Reading side-chain swaps in a minibinder against a Piscinibacter copper-binding protein

A lone aspartate stands out among the arginines, prolines and hydrophobic residues of the site studied here. The target is a copper-binding protein from Piscinibacter, possibly just one domain of it, and the binder is a 94-residue minibinder with four helices. All structures and effects on binding described here come from computation, not from bench experiments.

Target sequence: MKRRLLLQSLGTAVAATAMSAGMAEPLPSDPLRGEIVKIDPERGTVELQHEPIPYLRLPGKRTVFRYHHPTVVLRVKAGDRVIFRADRFDGALVVTGPMIPLPR

Starting binder: SLERFRELLLEAIDELYDVLEEAKREGIGDPEEIELGIEFAEVIRKNVEEEDDRFVLYEYYEIFRDYARSLLRQIGDPEIQRAFERMFEEIESQ

Folding the sequences together gives this model.
């Protein structure tokens, strides 16, 4: 992708961004932010502190999630701020992909 | 080939980084979200460079693709969105 294409497109994007100001709810694939409280590899769970997640009906700040693949917690540890994705399957809350640790 | 997959993924990450830096400079989108996307691009680039397990690389690709789509929706430029979708198709064909 070329820088010229980006510059042309950003002019259009300003107008489009203003028109899409009403898009409120994150999609299930959209990134969530949180902080890892603890990881329990024996149970396959991670406890995260996070902002409310309306599409999961989570109003609280601290939730225990399951994960089904070791890659979810591969590069993270307790205390890390993370980008993650989560969804509900059959009543269980699940982190569905790798968590990405952020600096700070 | 796994090396071609990695190469194309790194190119897409670099392109996303460039798009986000320009959006930051032009004041497009939510500045906090754009800055977070830039930090993400820097971290995931390093993870992709260092990872030798192809299943982990495929999972890095999936989170990158999904997050890129979210950020590009915020920028709201259909031509940029289409360009990234073409890059995703090429990566997925490896």
């Amino acid at each position: 992708m070329k820088r010229r294409l980006l510059l042309q497109s950003l002019g259009t994007a300003v107008a489009a961004t203003a028109m899409s100001a009403g898009m409120a709810e994150p999609l299930p694939s959209d990134p969530l932010r949180g902080e890892i409280v603890k990881i329990d590899p024996e149970r396959g769970t991670v406890e995260l502190q996070h902002e409310p997640i309306p599409y999961l009906r989570l109003p609280g700040k601290r939730t225990v999630f399951r994960y089904h693949h070791p890659t979810v917690v591969l590069r993270v540890k307790a205390g890390d701020r993370v980008i993650f994705r989560a969804d509900r399957f059959d009543g269980a809350l699940v982190v569905t992909g790798p968590m990405i640790p952020l600096p700070r | 080939s796994l090396e071609r997959f990695r190469e194309l993924l790194l190119e897409a990450i670099d392109e996303l980084y460039d798009v986000l830096e320009e959006a930051k400079r032009e004041g497009i989108g939510d500045p906090e979200e754009i800055e977070l996307g830039i930090e993400f691009a820097e971290v995931i680039r390093k993870n992709v460079e260092e990872e030798d397990d192809r299943f982990v690389l495929y999972e890095y690709y999936e989170i990158f693709r999904d997050y890129a789509r979210s950020l590009l929706r915020q920028i709201g430029d259909p031509e940029i969105q289409r360009a990234f979708e073409r890059m995703f198709e090429e990566i997925e064909s490896q």

Each round makes one or more swaps in the working design, the best binder so far, and is judged against it. Swaps are discarded unless described as kept. Target residues are marked as such, and all others belong to the binder.

Round 1. Gln74, in helix 3, has no lasting contact with the target. What does Gln74Asn do?

Prediction: The swap is predicted to be harmless. The shorter amide only grazes target Ala21 and Met23, which probably leaves it too peripheral to matter.

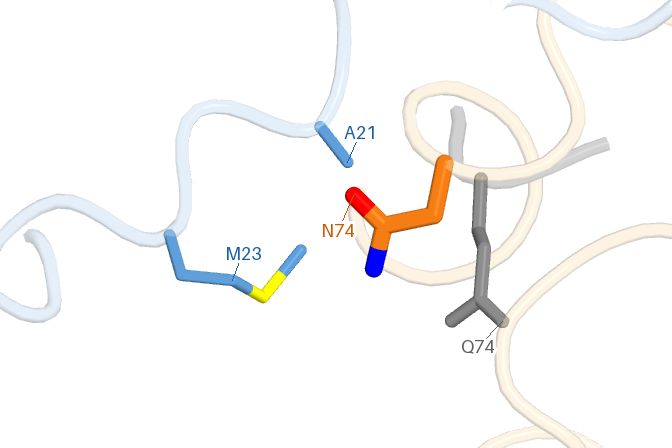
Gln74Asn near target Ala21 and Met23, with the old side chain gray, the new one orange and target residues blue. The close-ups each come from a single predicted structure, whose polar contacts are dashed; the description keeps to bonds found in a majority of the models.

Round 2. In helix 3, Phe55 makes no consistent contact and Ser70 brushes target Asp30 and Pro31. How does Phe55Tyr/Ser70Met fare?

Prediction: Predicted binding is much stronger, and both swaps are kept. Met70 packs against target Asp30, while Tyr55 still lacks a steady partner. Elsewhere, Phe40 meets target Ile83, and Asn47 and Glu50 engage target Arg75. Methionine plausibly fills space that serine leaves empty, though neither swap is tested alone.

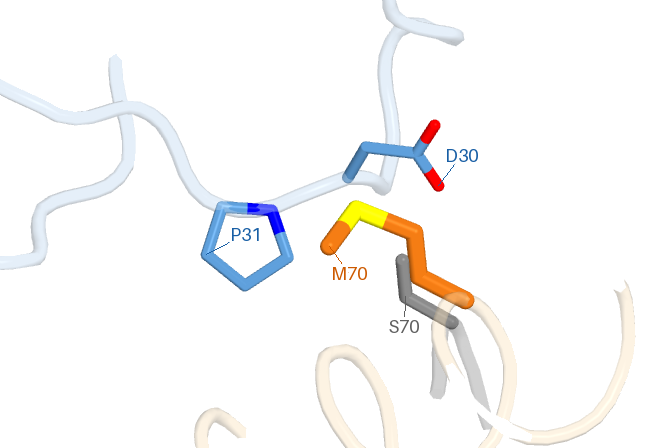
Ser70Met beside target Asp30 and Pro31.

Round 3. Loop residue Ile28 rests on target Val14, and Ala83 in helix 4 on target Met1. What follows from Ile28Leu/Ala83Leu?

Prediction: The pair underperforms in silico. Neither leucine holds a contact, Asp18 loses its salt bridge to target Arg3, and Glu22 leaves target Leu10. The fit against the target's N-terminal helix seems disturbed, but either swap could be responsible.

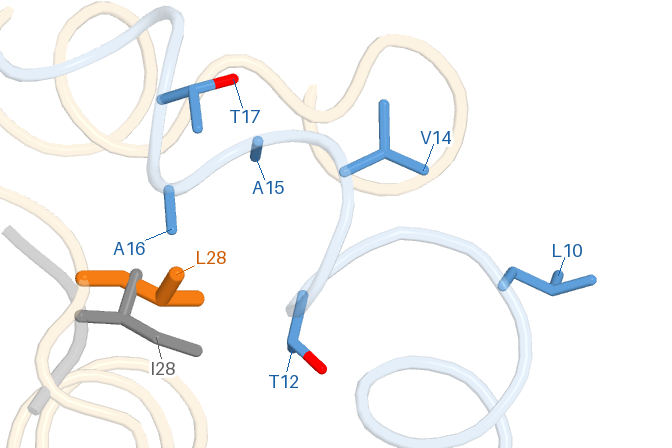
Ile28Leu with target Leu10, Val14 and their neighbors.

Round 4. Glu11 in helix 1 has no regular partner, while Glu59 in helix 3 hydrogen-bonds to target Thr71 and lies against target Pro98. What is the effect of Glu11Arg/Glu59Ala?

Prediction: It is computed to be unfavorable. Ala59 retains the proline contact but cannot make the hydrogen bond, and Arg11 finds no partner. The binder shifts, losing contacts with target Arg3, Leu10 and Ala13. The missing bond may contribute, as may added positive charge against an arginine-rich site.

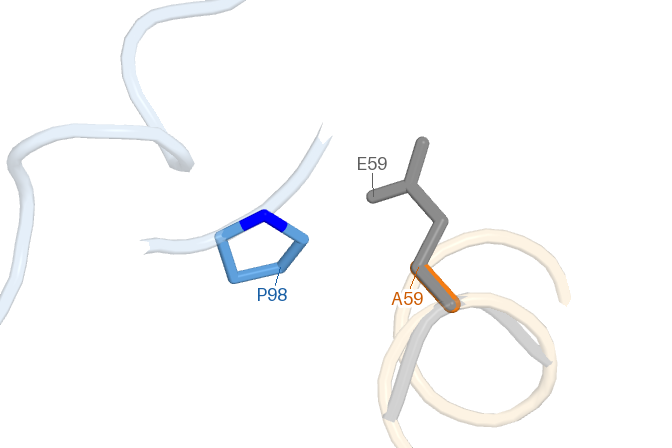
Glu59Ala beside target Pro98, with the old binder laid onto the new pose.

Round 5. Arg73 in helix 3 forms a salt bridge with target Asp30. In the next loop, Gly76 skims target Ala13 and Thr17, while Asp77 touches target Ala13 and hydrogen-bonds to the backbone of target Leu10. How does Arg73Asn/Gly76Thr/Asp77Tyr compare?

Prediction: Predicted affinity is far lower, and the binder has no reliable placement from which to read contacts. Asparagine cannot supply the ion pair, and the larger loop residues may strain the turn, but these effects cannot be separated here.

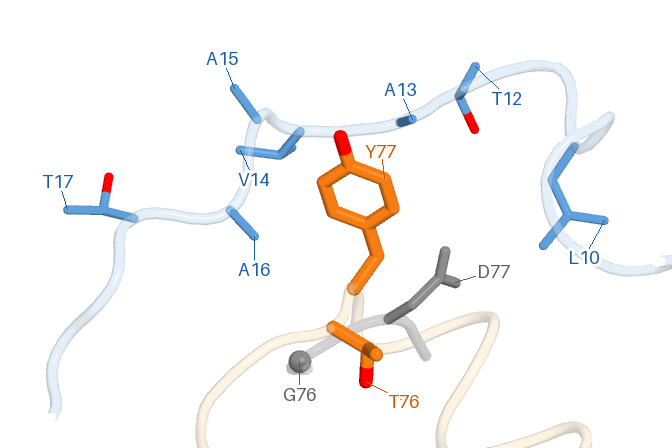
Gly76Thr and Asp77Tyr near target Leu10, Ala13 and Thr17.

Round 6. In helix 2, Val43 sits against target Ile100 and Glu50 pairs with target Arg75, while Arg73 in helix 3 pairs with target Asp30. What happens with Val43Phe/Glu50Arg/Arg73Glu?

Prediction: The combination is predicted to be very harmful, and no trustworthy complex emerges. Both charge reversals would turn attraction into repulsion, and phenylalanine might crowd the valine's space. Any of these could contribute.

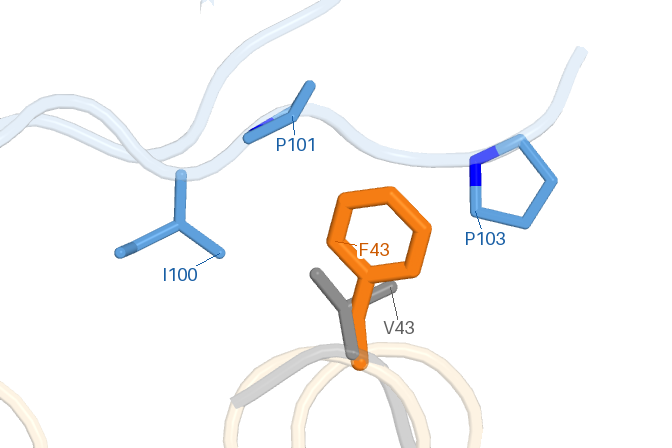
Val43Phe near target Ile100, Pro101 and Pro103, with the variant laid onto the earlier design's pose.

Round 7. Methionine is long like arginine but uncharged. What does Arg73Met do at the position that pairs with target Asp30?

Prediction: Predicted binding is far weaker, with no dependable docking arrangement. This single swap suggests that the positive charge facing target Asp30 is an anchor that length cannot replace. Losing it could be enough to explain rounds 5 and 6, so their other swaps remain unjudged.

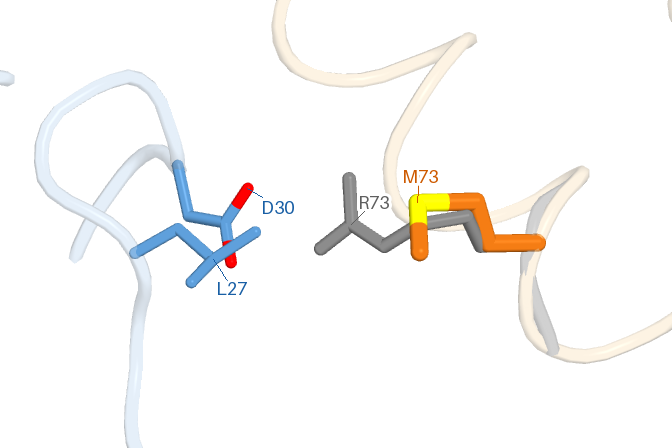
Arg73Met near target Leu27 and Asp30, with the variant laid onto the earlier design's pose.

Round 8. Asp18 in helix 1 makes a salt bridge with target Arg3. How does Asp18Trp perform?

Prediction: It underperforms in silico. Tryptophan lies against the same arginine, but aromatic packing apparently does not repay the loss of the opposite charge.

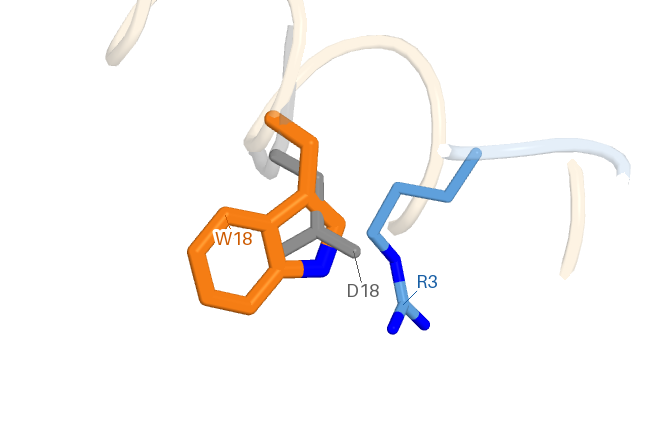
Asp18Trp beside target Arg3.

Round 9. Glu39 in helix 2 forms an ion pair with target Arg81. What comes of Glu39Tyr?

Prediction: Predicted affinity is lower. Tyr39 packs against target Leu102 and Pro103 instead. Elsewhere, Glu51 loses its bridge to target Arg75, Glu59 loses its bond to target Thr71, and Arg65 comes near the like charge of target Arg85. The new packing probably cannot offset the missing acid and these rearrangements.

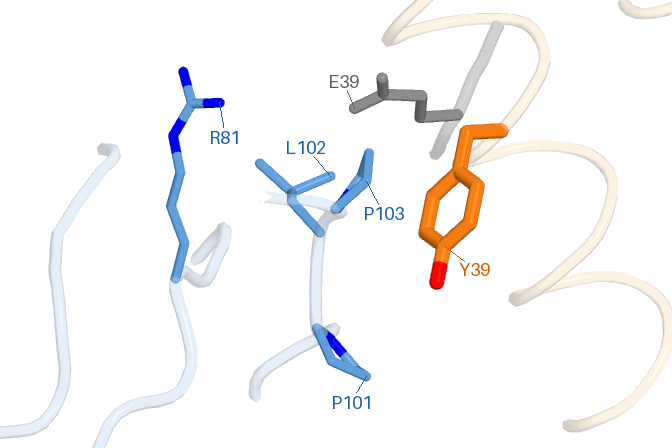
Glu39Tyr among target Arg81, Leu102 and Pro103.

Round 10. Leu36 in helix 2 leans on target Arg33. What does Leu36Glu bring?

Prediction: The swap is predicted to be helpful and is kept. Glu36 still packs against target Arg33, now forms a salt bridge with it, and also reaches target Leu102. Val43, Ile63 and Arg73 gain contacts with target Pro101, Phe84 and Leu27, respectively. Glutamate likely suits the spot because its methylenes pack while its tip matches the arginine's charge.

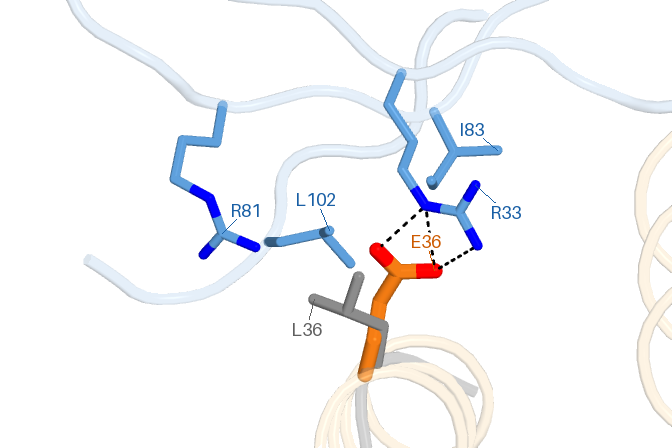
Leu36Glu with target Arg33, Arg81, Ile83 and Leu102.

Round 11. Ile28, in its loop, now contacts target Leu10 and Val14. What is the result of Ile28Gln?

Prediction: Predicted binding is essentially unchanged. Glutamine makes no persistent contact, so this hydrophobic patch appears to contribute little.

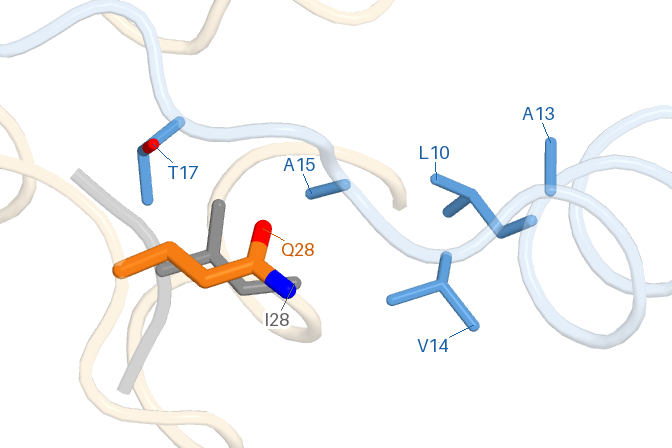
Ile28Gln near target Leu10 and Val14.

Round 12. Ile75 in helix 3 has a backbone hydrogen bond with target Thr17. What does Ile75Ala change?

Prediction: The swap is computed to be neutral. Alanine retains the bond, as is reasonable for an interaction that does not use the isoleucine side chain.

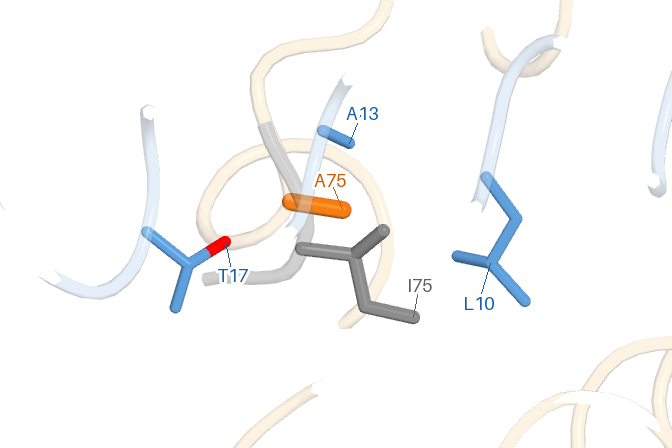
Ile75Ala near target Leu10, Ala13 and Thr17.

Round 13. With Ile28 still resting on target Leu10 and Val14, how does Ile28His fare?

Prediction: It performs about equally in silico. Histidine just brushes target Val14, and the salt bridges from Asp18 to target Arg3 and Glu51 to target Arg75 drop out. Position 28 again looks tolerant, though the contacts do not explain why those losses cost so little.

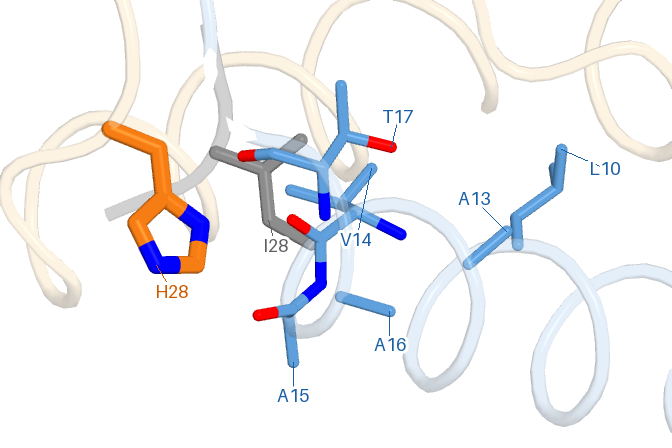
Ile28His near target Leu10 and Val14.

Round 14. In helix 3, Tyr67 lies against target Pro31 and Ile83, and Gln74 lightly touches target Thr17. What follows from Tyr67Val/Gln74Phe?

Prediction: The pair is computed to be highly unfavorable, leaving the binder's position uncertain. Valine is probably too short to replace a ring spanning the proline and isoleucine, although added bulk at position 74 could also be responsible.

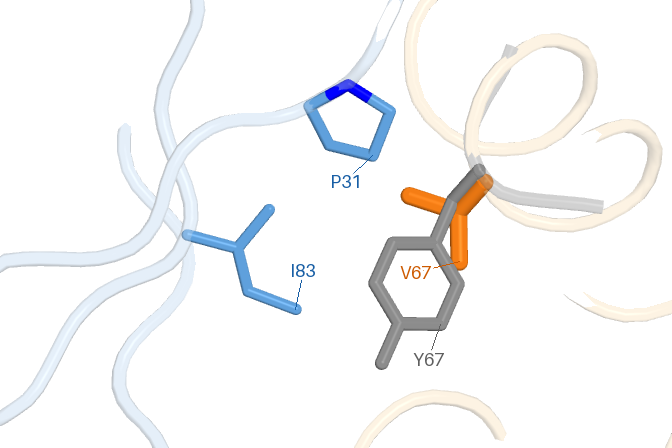
Tyr67Val beside target Pro31 and Ile83.

Round 15. Glu36 pairs with target Arg33 and touches target Leu102, and Glu39 now rests on target Pro103. Tyr60 in helix 3 hydrogen-bonds to target Arg75 and packs against target Pro98 and Ile100. How does Glu36Leu/Glu39Asn/Tyr60Phe compare?

Prediction: Predicted binding is much weaker. Leu36 only packs against target Arg33, undoing round 10, and Asn39 stays on target Pro103. Phe60 touches all of the tyrosine's partners without the hydrogen bond. Removing two acids near target arginines is a plausible cause, though no swap is isolated here.

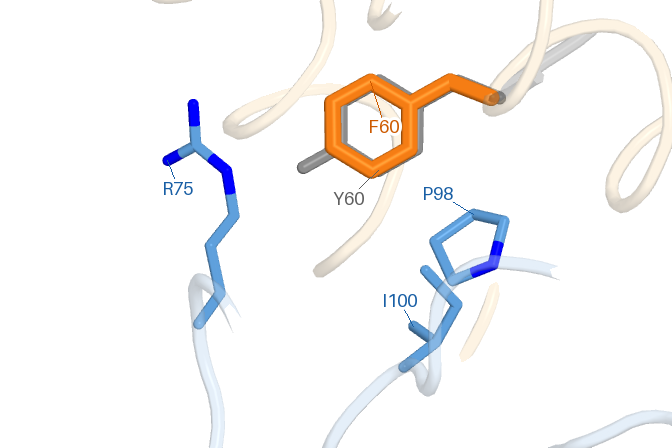
Tyr60Phe with target Arg75, Pro98 and Ile100.

Round 16. In helix 1, Asp14 grazes target Arg3, and Glu15 packs against target Arg3 and Leu6. What does Asp14Ser/Glu15Gln do?

Prediction: The pair is predicted to be harmless. Ser14 hydrogen-bonds to target Arg3, and Gln15 preserves the packing. Neither acid forms a salt bridge in the working design, which may be why neutral polar residues serve as well.

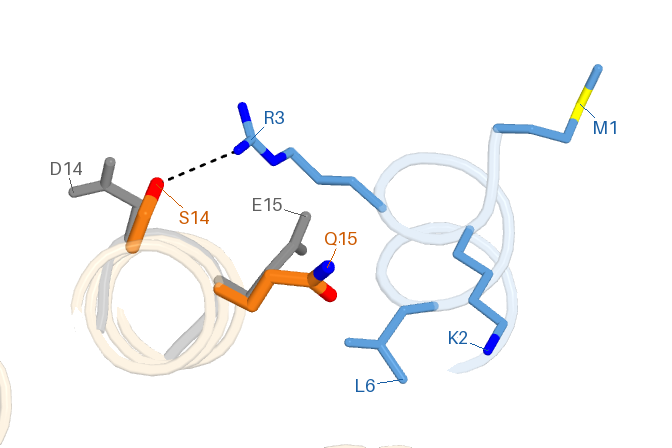
Asp14Ser and Glu15Gln near target Arg3 and Leu6.

Round 17. Glu36 engages target Arg33 and Leu102, Ile75 has its backbone bond with target Thr17, and Ile80 in helix 4 packs against target Ser9 and Leu10. What is the effect of Glu36Pro/Ile75Ala/Ile80Asp?

Prediction: Predicted affinity is lower. Pro36 touches target Arg33 without a salt bridge, Ala75 only skims target Ala13 and Val14, and Asp80 trades packing for a hydrogen bond to target Ser9. Since Ile75Ala alone is neutral, suspicion falls on the uncharged, helix-straining proline and on the acid placed near target leucines.

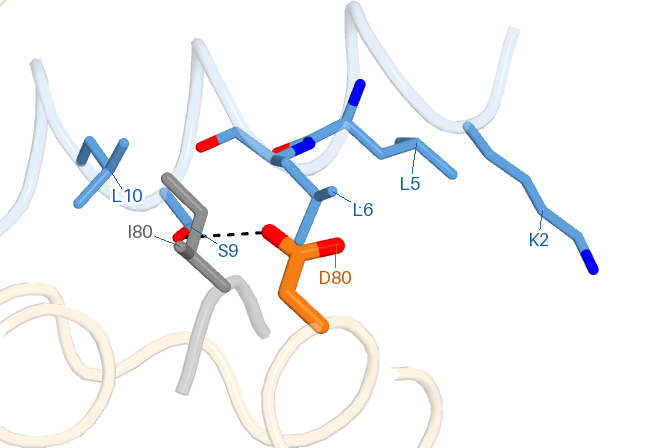
Ile80Asp near target Leu6, Ser9 and Leu10.

Round 18. Tyr60 contacts target Arg75, Pro98 and Ile100, Ile75 bonds through the backbone with target Thr17, and Phe84 in helix 4 brushes target Leu6. What happens with Tyr60Leu/Ile75Met/Phe84Arg?

Prediction: Predicted binding stays about level. Leu60 retains only target Pro98, Met75 packs against target Leu10, and Arg84 has no stable partner. Glu50 also loses its bridge to target Arg75. The methionine may compensate, but the contacts leave the result largely unexplained. Tyr60's hydrogen bond seems dispensable, at least in this combination.

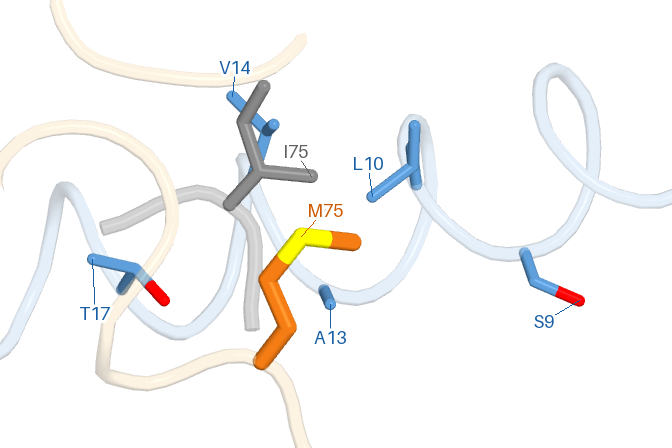
Ile75Met near target Leu10, Val14 and Thr17, with the old binder laid onto the new pose.

Round 19. Asn47 in helix 2 lies against target Arg75. In helix 3, Glu62 has no steady contact and Ile75 has its backbone bond with target Thr17. How does Asn47Phe/Glu62Val/Ile75Val fare?

Prediction: The variant outperforms the working design in silico, and all three swaps are kept. Phe47 spans target Arg75, Ile100 and Pro101. Val62 lightly touches target Arg85, and Val75 grazes target Leu10 and Val14. The ring's wider coverage of a hydrophobic loop is the likeliest explanation, though it is not tested separately.

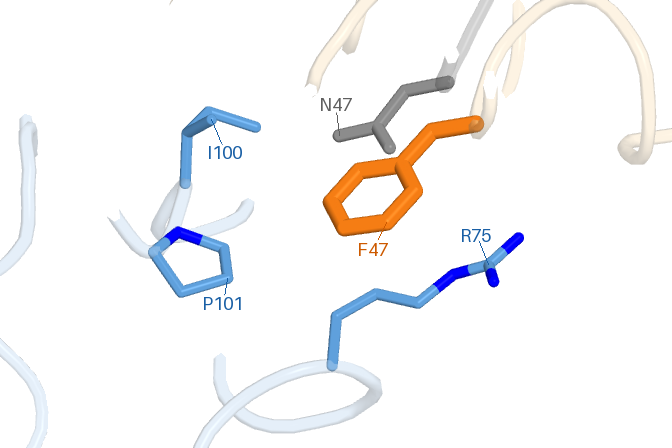
Asn47Phe against target Arg75, Ile100 and Pro101.

The best design overall comes from round 19 and carries Leu36Glu/Asn47Phe/Phe55Tyr/Glu62Val/Ser70Met/Ile75Val. Its predicted binding is far stronger than that of the starting binder, and its interface is modelled with confidence.

Final binder: SLERFRELLLEAIDELYDVLEEAKREGIGDPEEIEEGIEFAEVIRKFVEEEDDRYVLYEYYVIFRDYARMLLRQVGDPEIQRAFERMFEEIESQ

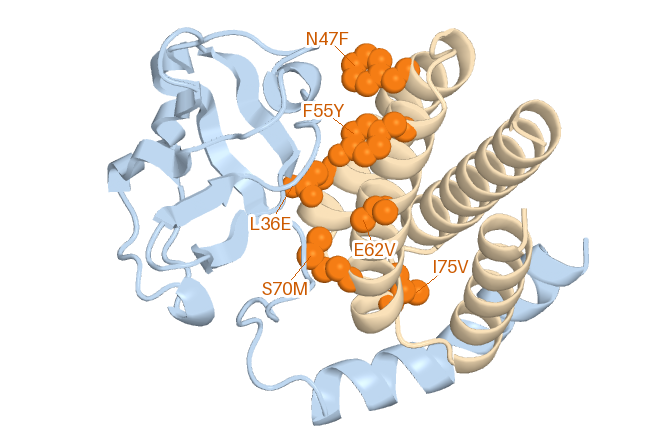
The whole final complex, with the target pale blue, the binder pale orange and side chains that differ from the start as orange spheres.

The predictions favor a binder that packs against this target mainly through helices 2 and 3 and matches its charges. The clearest preference is for Arg73 opposite target Asp30. Single swaps also favor acids at positions 18, 36 and 39, near target Arg3, Arg33 and Arg81. Glu50 and Asp66 pair with target Arg75 and Arg85, though neither is tested alone.

For packing, the favored design sets hydrophobic Phe40, Val43, Ile44, Phe47, Tyr60 and Ile63 around target Ile100, with Tyr67 and Met70 over target Pro31 and Ile80 against the target's N-terminal leucines. Support for these comes from modelled contacts and combined swaps. Positions 14, 15, 28 and 75 tolerate the predicted effects of several substitutions and look less demanding.

Above all, the predictions argue against removing the positive charge at position 73, and also against trading an arginine-facing salt bridge for an aromatic ring. With less certainty, they discourage shrinking Tyr67, placing proline at position 36 or putting an acid at position 80.